Mutations at the interface of a nanobody with a fungal protein

A glutamate on an exposed loop places a negative charge beside a patch of valine, proline and leucine side chains. This site belongs to the target, a Physalacriaceae protein related to nuclear receptor 2C2-associated protein, possibly represented here by a single domain. The binder is a nanobody of 112 residues.

Target: MPLAGPETCWTSQQGLPQFVQLAFPATTSPQTLSITFQGGFVGTECHLQVPDEAGKWTTAQTVYPEDVNRAQEFELDPAKFHEISALKIVMVASSDFFGRITIYNIELR

Starting binder: EVQLVESGGGLVQAGGSLRLSCVASGIDIDKAYMAWYRQPPGNERDWVATIVRRRTIYADSVKGRFTVSRDNAKNTLYLQMNSLEPEDTATYYCWDILNDIWGQGTLVTVSS

Here is the predicted structure of the unmutated complex.
């Protein structure tokens, strides 16, 4: 589920991991993931998981966002992100000492 | 397949100490992304500590009293709990984050 724009945000409690799960109404093959964090509360190591044939979440790709306020784009491996029904973003590191993460926006194209 | 087994829980007086163990199989504990969580009776699971690579972070409520360590030869993760308080009473779980595997838990009861 994509998060809303700048007038809303998602803020985690303390602790790691934190995750956001997106479910799609139909399967999709996204090429780019765009994430906007709040600087200081950035998920600096994100494991992008998709369901395998058994429905188990499997890491398809890992991305390492920078500790900045601006939208950051990551190219997705087309072999791994073909006709996926859902995406789970597992954030295992944060620029915040207590593992807090704030996301303003997530988009898939 | 990954399996996690917690042990070491029990009844302890306030101010006491316990060491919990989480024995792993099917993964290399040294490289795993692990966490300790606890579930007080009738409540949701609360975060205790997260171990990513060689870094550990702790919840405010346990910082300075709890310490995580590893024994790679035994493929075991430990939670040393000191200065226990009745509020620490819970079932304690270890969690393999990326595989989403939990152990069955070990109960810690802290009496006054």
């Amino acid at each position: 589920m994509p998060l809303a724009g700048p007038e809303t945000c998602w803020t985690s409690q303390q602790g790691l991991p934190q995750f956001v799960q997106l479910a799609f109404p139909a399967t999709t093959s996204p090429q780019t993931l765009s994430i906007t964090f709040q600087g200081g509360f950035v998920g600096t190591e994100c494991h992008l998981q998709v369901p395998d044939e058994a429905g188990k979440w499997t890491t398809a790709q890992t991305v390492y966002p920078e500790d900045v306020n601006r939208a950051q784009e990551f190219e997705l491996d087309p072999a791994k992100f073909h006709e996926i029904s859902a995406l789970k973003i597992v954030m295992v590191a944060s620029s915040d000492f207590f593992g807090r993460i704030t996301i303003y926006n997530i988009e898939l194209r | 397949e990954v399996q996690l087994v917690e042990s070491g829980g029990g009844l302890v007086q306030a101010g006491g100490s316990l060491r919990l163990s989480c024995v792993a199989s099917g993964i290399d504990i040294d490289k795993a992304y692990m966490a300790w969580y606890r579930q007080p009776p009738g409540n949701e699971r609360d975060w205790v500590a997260t171990i990513v690579r060689r870094r550990t972070i702790y919840a405010d409520s346990v910082k300075g009293r709890f310490t995580v360590s590893r024994d790679n030869a035994k493929n075991t993760l430990y939670l040393q709990m000191n200065s226990l308080e009745p509020e620490d009473t819970a079932t304690y779980y270890c969690w393999d984050i990326l595989n989403d595997i939990w152990g069955q838990g070990t109960l810690v009861t802290v009496s006054s």

All structures and binding effects described here are calculated predictions that only experiments could confirm. Residues are numbered sequentially along each chain, without an antibody numbering scheme. Each round mutates the current lead, initially the starting binder, and is compared with it.

Round 1 tests T56→I in the binder's CDR2, where the threonine has no steady contact with the target. In silico, the variant's affinity is on par with that of the current lead, which is retained. The isoleucine also makes no steady contact, probably explaining the indifference, although binder Y33 now rests against target H47.

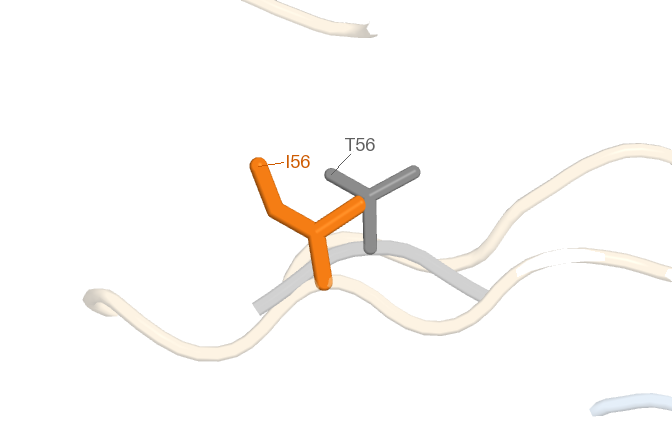
T56→I, with the old side chain in gray and the new one in orange; target residues, blue in the close-ups, are too distant to appear here. Only one of the repeated predictions is pictured each time, with dashes for its possible hydrogen bonds; the description keeps to bonds found in a majority of the models.

Round 2 tests Y33→K in CDR1. The tyrosine hydrogen-bonds to target E45 and packs against E45 and V92. Under this mutation, predicted affinity falls sharply, and no reliable binding pose emerges. Although lysine could in principle pair with E45, its charged, flexible chain may be a poor cover for the nonpolar V92.

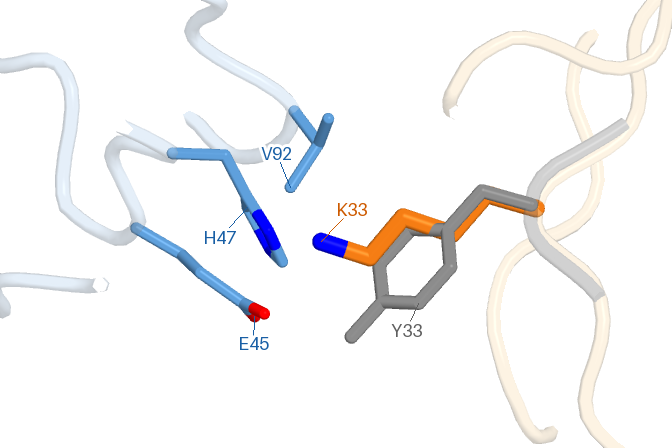
Y33→K overlaid on the earlier design's pose, with target E45, H47 and V92.

Round 3 tests Y33→F, removing only the hydroxyl from the same contact with E45 and V92. Modelled binding drops steeply, again without a dependable pose. An aromatic ring this close to the target's carboxylate may need its hydroxyl to be accommodated.

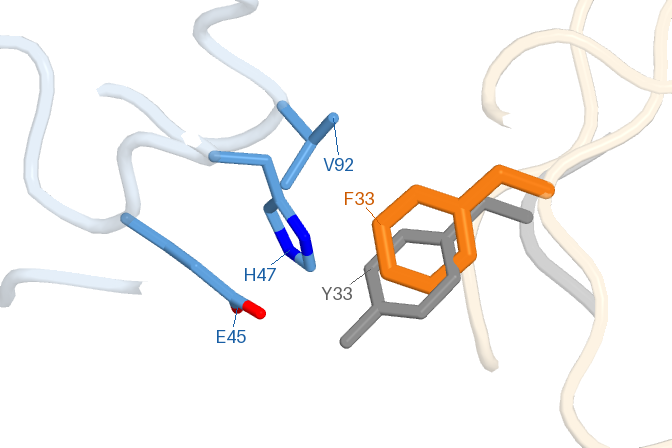
Y33→F with target E45, H47 and V92.

Round 4 combines Y33→F/L98→Q/N99→D. In CDR3, L98 lies against target H47 and hydrogen-bonds through its backbone to Q49, while N99 grazes K56. The variant is rejected, as it is predicted to bind far worse, and its placement is uncertain. Y33→F is already damaging alone, so little can be learned about the CDR3 mutations.

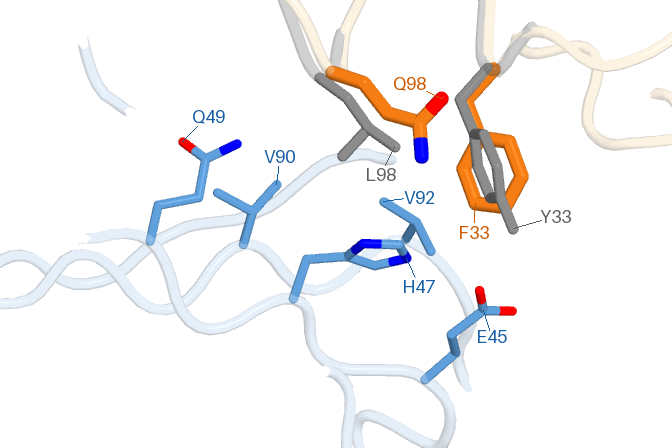
Y33→F and L98→Q overlaid on the earlier design's pose, with target E45, H47, Q49, V90 and V92.

Round 5 tests I97→R in CDR3, where the isoleucine packs against target P17. In this variant, the computed association is much weaker than in the current lead. No convincing complex forms, plausibly because a long, charged side chain is ill suited to the nonpolar surroundings of the proline.

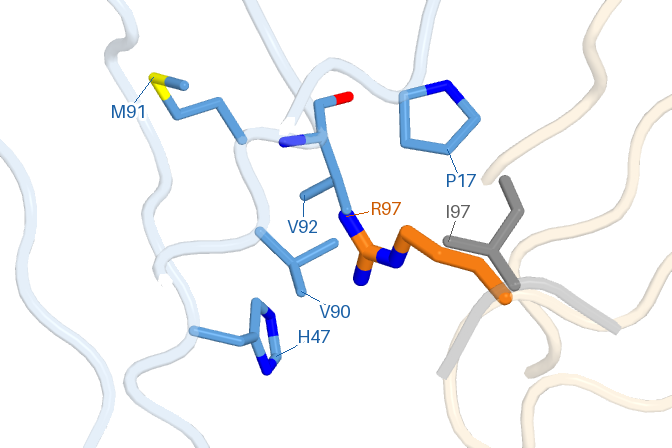
I97→R overlaid on the earlier design's pose, with target P17, H47, V90, M91 and V92.

Round 6 tests R53→N in CDR2, replacing the arginine that forms a salt bridge with target E45. Relative to the current lead, this gives a roughly equivalent predicted binder, and it is not adopted. The asparagine hydrogen-bonds to E45, while binder Y33 and V52 gain packing on target H47 and V92, respectively. Together these contacts may offset the lost charge pair.

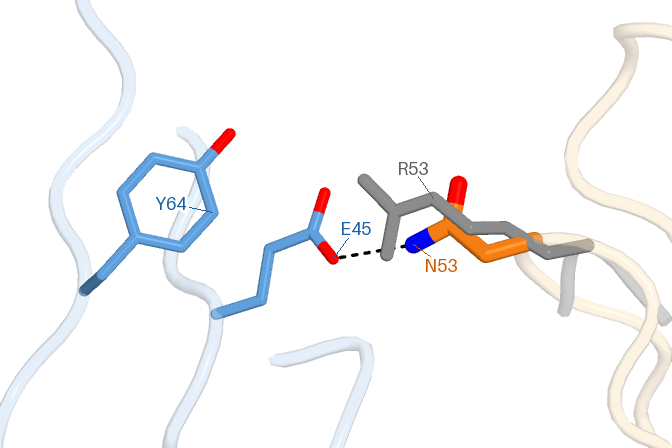
R53→N with target E45 and Y64.

Round 7 tests T50→K in CDR2. The threonine packs on target L16 and hydrogen-bonds to its backbone. In silico, affinity declines greatly, and the binder cannot be placed with confidence. Lysine is probably too long and too highly charged for this snug position beside a leucine.

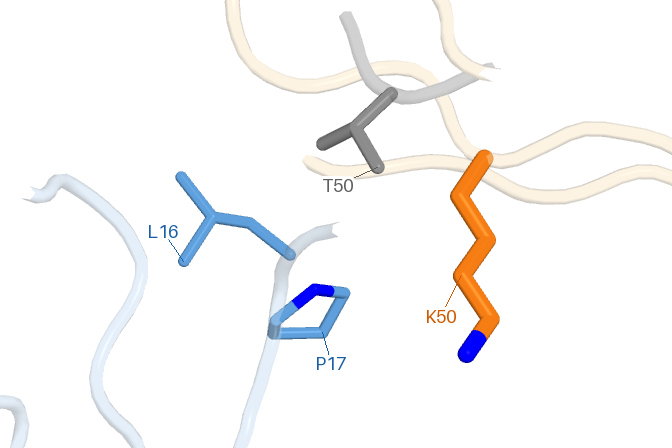
T50→K with target L16 and P17.

Round 8 combines Y33→I/R53→K/D100→L. Binder Y33 contacts target E45 and V92, R53 pairs with E45, and D100 in CDR3 only brushes K88. Under these mutations, expected affinity moves far downward, with no trustworthy pose. Changing both partners of E45 at once may be costly, but the loss cannot be assigned to any one mutation.

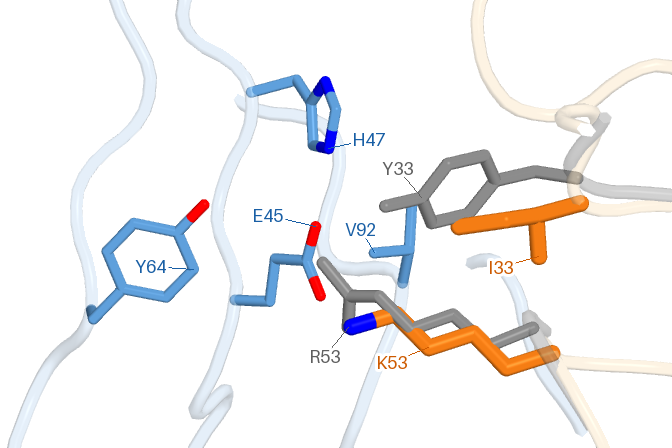
Y33→I and R53→K with target E45, H47, Y64 and V92.

Round 9 combines R55→K/I57→T/Y58→W in CDR2. R55 has no steady partner, I57 packs on target L16, and Y58 lightly touches F98. Predicted binding rises, and the variant becomes the current lead. K55 remains free of steady contacts, T57 skims target L16 and F97, W58 skims F98, and binder Y33 gains packing on H47. These modest changes do not clearly explain the gain, and no mutation can be credited individually.

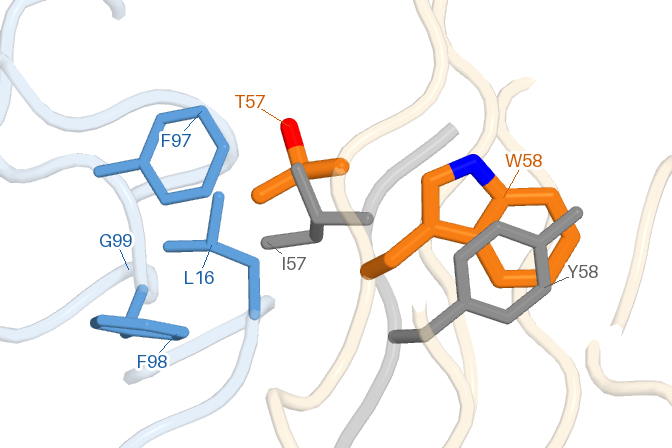
I57→T and Y58→W with target L16, F97, F98 and G99.

Round 10 tests V52→G in CDR2, where the valine makes only glancing contact with target E45 and V92. The variant is set aside because it binds worse in the model. Glycine has no steady contact, and the salt bridge from binder R53 to E45 disappears. The valine may therefore help hold the loop in a shape that presents its neighbor to the target.

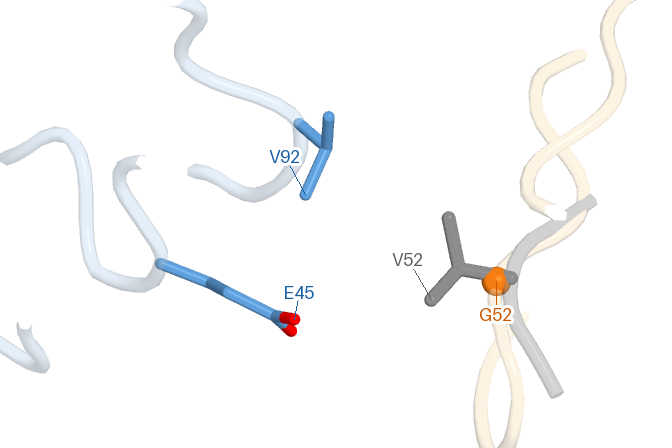
V52→G with target E45 and V92.

Round 11 tests R53→Y at that salt bridge with target E45. In this variant, the predicted interaction is weaker than in the current lead. The tyrosine scarcely reaches E45, and new packing of binder W95 on target F19 evidently does not compensate. Unlike asparagine, the bulky ring seems unable to offer a replacement hydrogen bond.

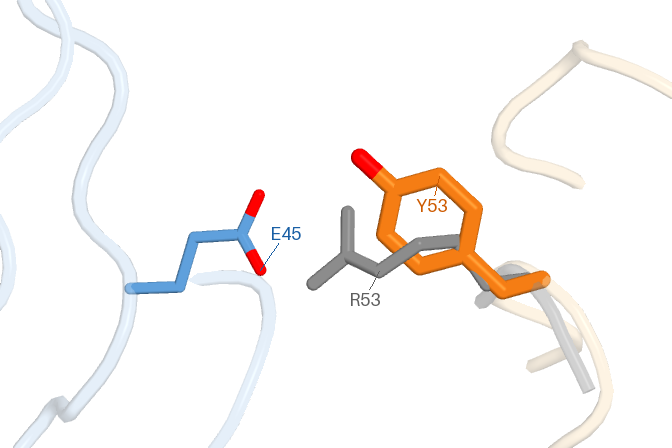
R53→Y with target E45.

Round 12 tests T50→V, exchanging a hydroxyl for a methyl group in the residue that packs on target L16 and bonds to its backbone. Relative to the current lead, the variant is a better predicted binder, and it takes over as lead. Valine keeps the packing, while the hydrogen bonds to the L16 backbone from both position 50 and binder framework residue W47 are lost. A nonpolar group of similar shape apparently suits this spot better, perhaps because burying a hydroxyl costs more than the bonds repay.

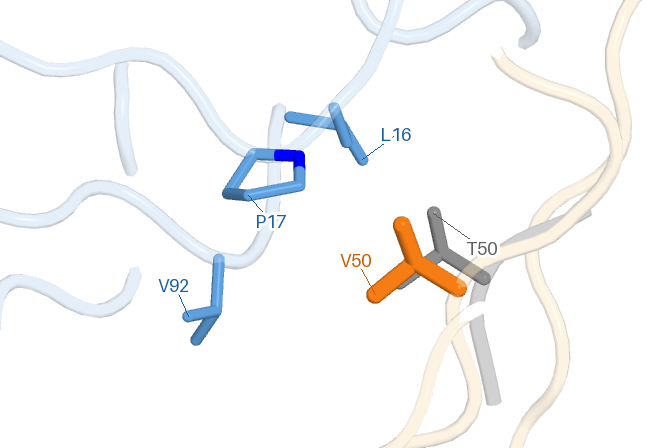
T50→V with target L16, P17 and V92.

Round 13 tests Y33→I alone. In the current lead, the tyrosine hydrogen-bonds to target E45 and packs on H47 and V92. In silico, affinity improves greatly, and the mutation is carried forward. Isoleucine retains the packing on H47 and V92 without the hydrogen bond, suggesting that a compact aliphatic group fits here better than either aromatic ring. The contrast with round 8 could reflect the accompanying mutations there or the changes adopted since.

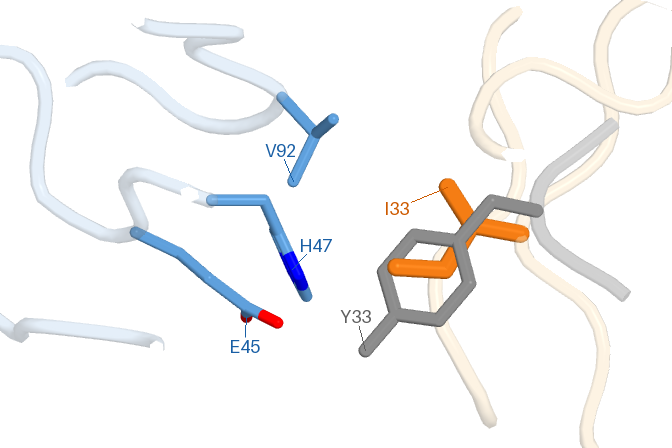
Y33→I with target E45, H47 and V92.

Round 14 tests L98→V. The leucine now packs on target H47 and V90 and keeps its backbone hydrogen bond to Q49. Under this mutation, computed affinity moves sharply downward, leaving no reliable pose. Valine is also hydrophobic, but being shorter and branched next to the backbone, it may fail to reach across these target strands.

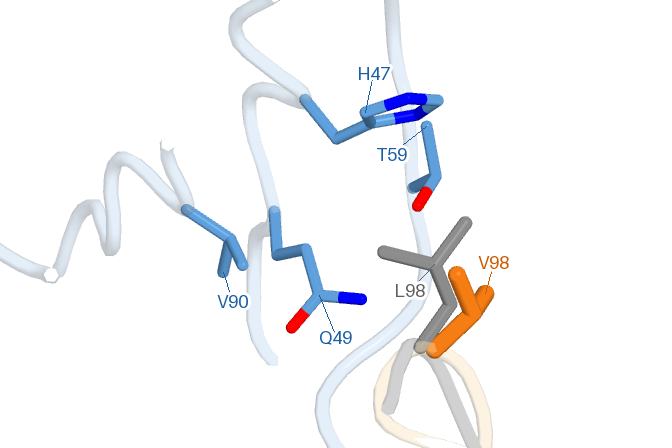
L98→V overlaid on the earlier design's pose, with target H47, Q49, T59 and V90.

Round 15 tests the reversion V50→T, where the valine packs on target L16. Modelled binding drops, so valine stays. Threonine still packs on L16, and both it and binder W47 regain hydrogen bonds to the L16 backbone, but W47 loses its packing on that residue. As in round 12, nonpolar contact appears to be worth more here than the polar bonds.

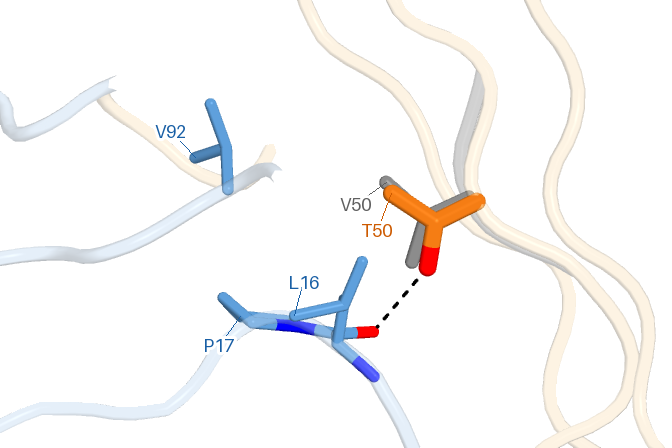
V50→T with target L16, P17 and V92.

Round 16 combines I97→M/L98→E/N99→D in CDR3. I97 rests on target P17, L98 engages H47, V90 and Q49, and N99 grazes K56. The variant is discarded, with far worse predicted binding and no well-defined complex. Placing a carboxylate where leucine covers V90 is a plausible liability, although these mutations are not tested separately.

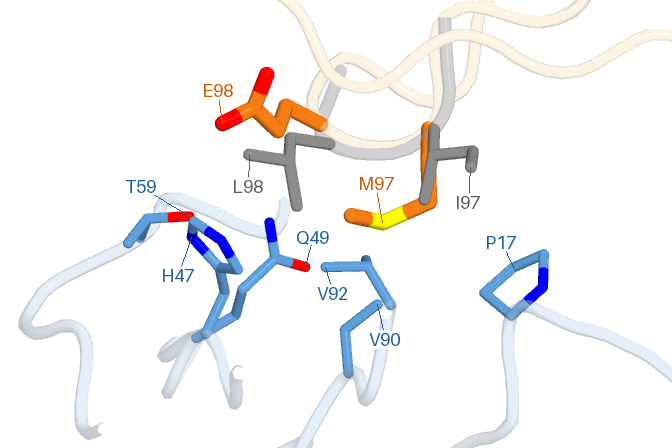
L98→E and I97→M overlaid on the earlier design's pose, with target P17, H47, Q49, T59, V90 and V92.

Round 17 combines V50→T/R53→H/L98→M, altering the contacts with target L16, with E45, and with H47, V90 and Q49, respectively. In this variant, the expected association is much weaker than in the current lead. T50 and binder W47 again hydrogen-bond to the L16 backbone, and H53 makes a hydrogen bond to E45 in place of the salt bridge. M98 keeps only the H47 contact, while binder I33 loses its packing on H47 and W47 its packing on L16. V50→T is unfavorable alone, and the eroded packing may add to the loss, but each mutation's share is unknown.

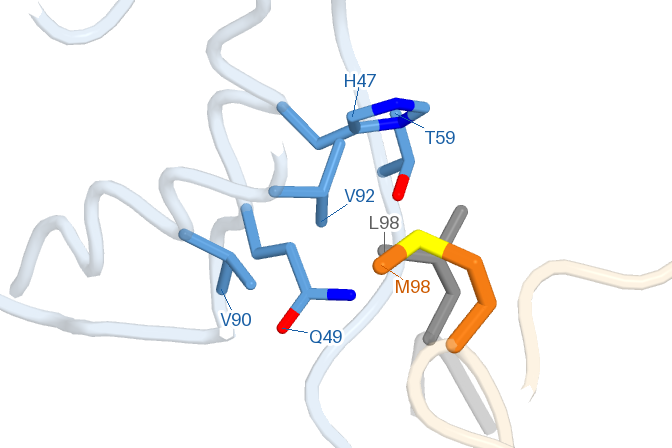
L98→M with target H47, Q49, T59, V90 and V92.

Round 18 tests R53→Y in the background containing I33 and V50, where the arginine still pairs with target E45. Relative to the current lead, this makes a far poorer predicted binder. The tyrosine has no steady target contact. The penalty exceeds that in round 11, perhaps because position 33 no longer supplies a hydrogen bond to E45.

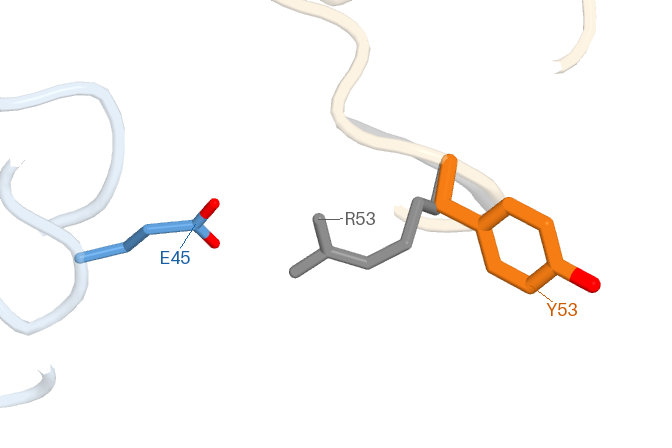
R53→Y with target E45.

The best design overall is the lead from round 13, carrying Y33→I/T50→V/R55→K/I57→T/Y58→W. It is predicted to bind far better than the starting nanobody, and its interface is modelled with confidence.

Final binder: EVQLVESGGGLVQAGGSLRLSCVASGIDIDKAIMAWYRQPPGNERDWVAVIVRRKTTWADSVKGRFTVSRDNAKNTLYLQMNSLEPEDTATYYCWDILNDIWGQGTLVTVSS

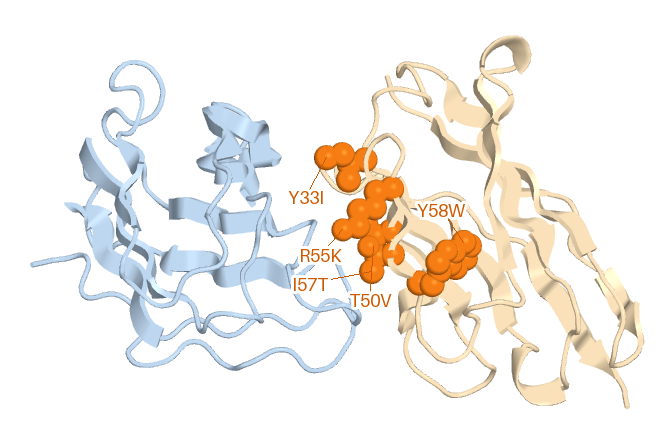
The final complex, with the target in pale blue, the binder in pale orange and the side chains that differ from the start as orange spheres.

For this target, the predictions favor closely fitted aliphatic side chains alongside a polar partner for E45. Binder position 33 does best with isoleucine against target H47 and V92, position 50 with valine against L16, position 97 with isoleucine against P17, and position 98 with leucine spanning H47 and V90 while its backbone bonds to Q49. Position 53 should engage E45, with arginine supported by V52; asparagine is comparable, but is tested only while Y33 is present.

Around these positions, binder Y37 and W95 pack on target P17, Y37 also bonds to the L16 backbone, and W47 covers G15, L16 and F98. Binder D60 and K63 lie against target F98 and F97, respectively. None of these supporting residues is mutated, so their importance is inferred from contacts alone. The CDR2 combination K55, T57 and W58 is favored as a group.

The predictions argue against lysine at 33 or 50, arginine at 97, phenylalanine at 33, glycine at 52, tyrosine at 53 and shortening L98 to valine. They also caution against preserving hydrogen bonds for their own sake, since at both 33 and 50 the preferred residue gives one up and keeps the nonpolar contact.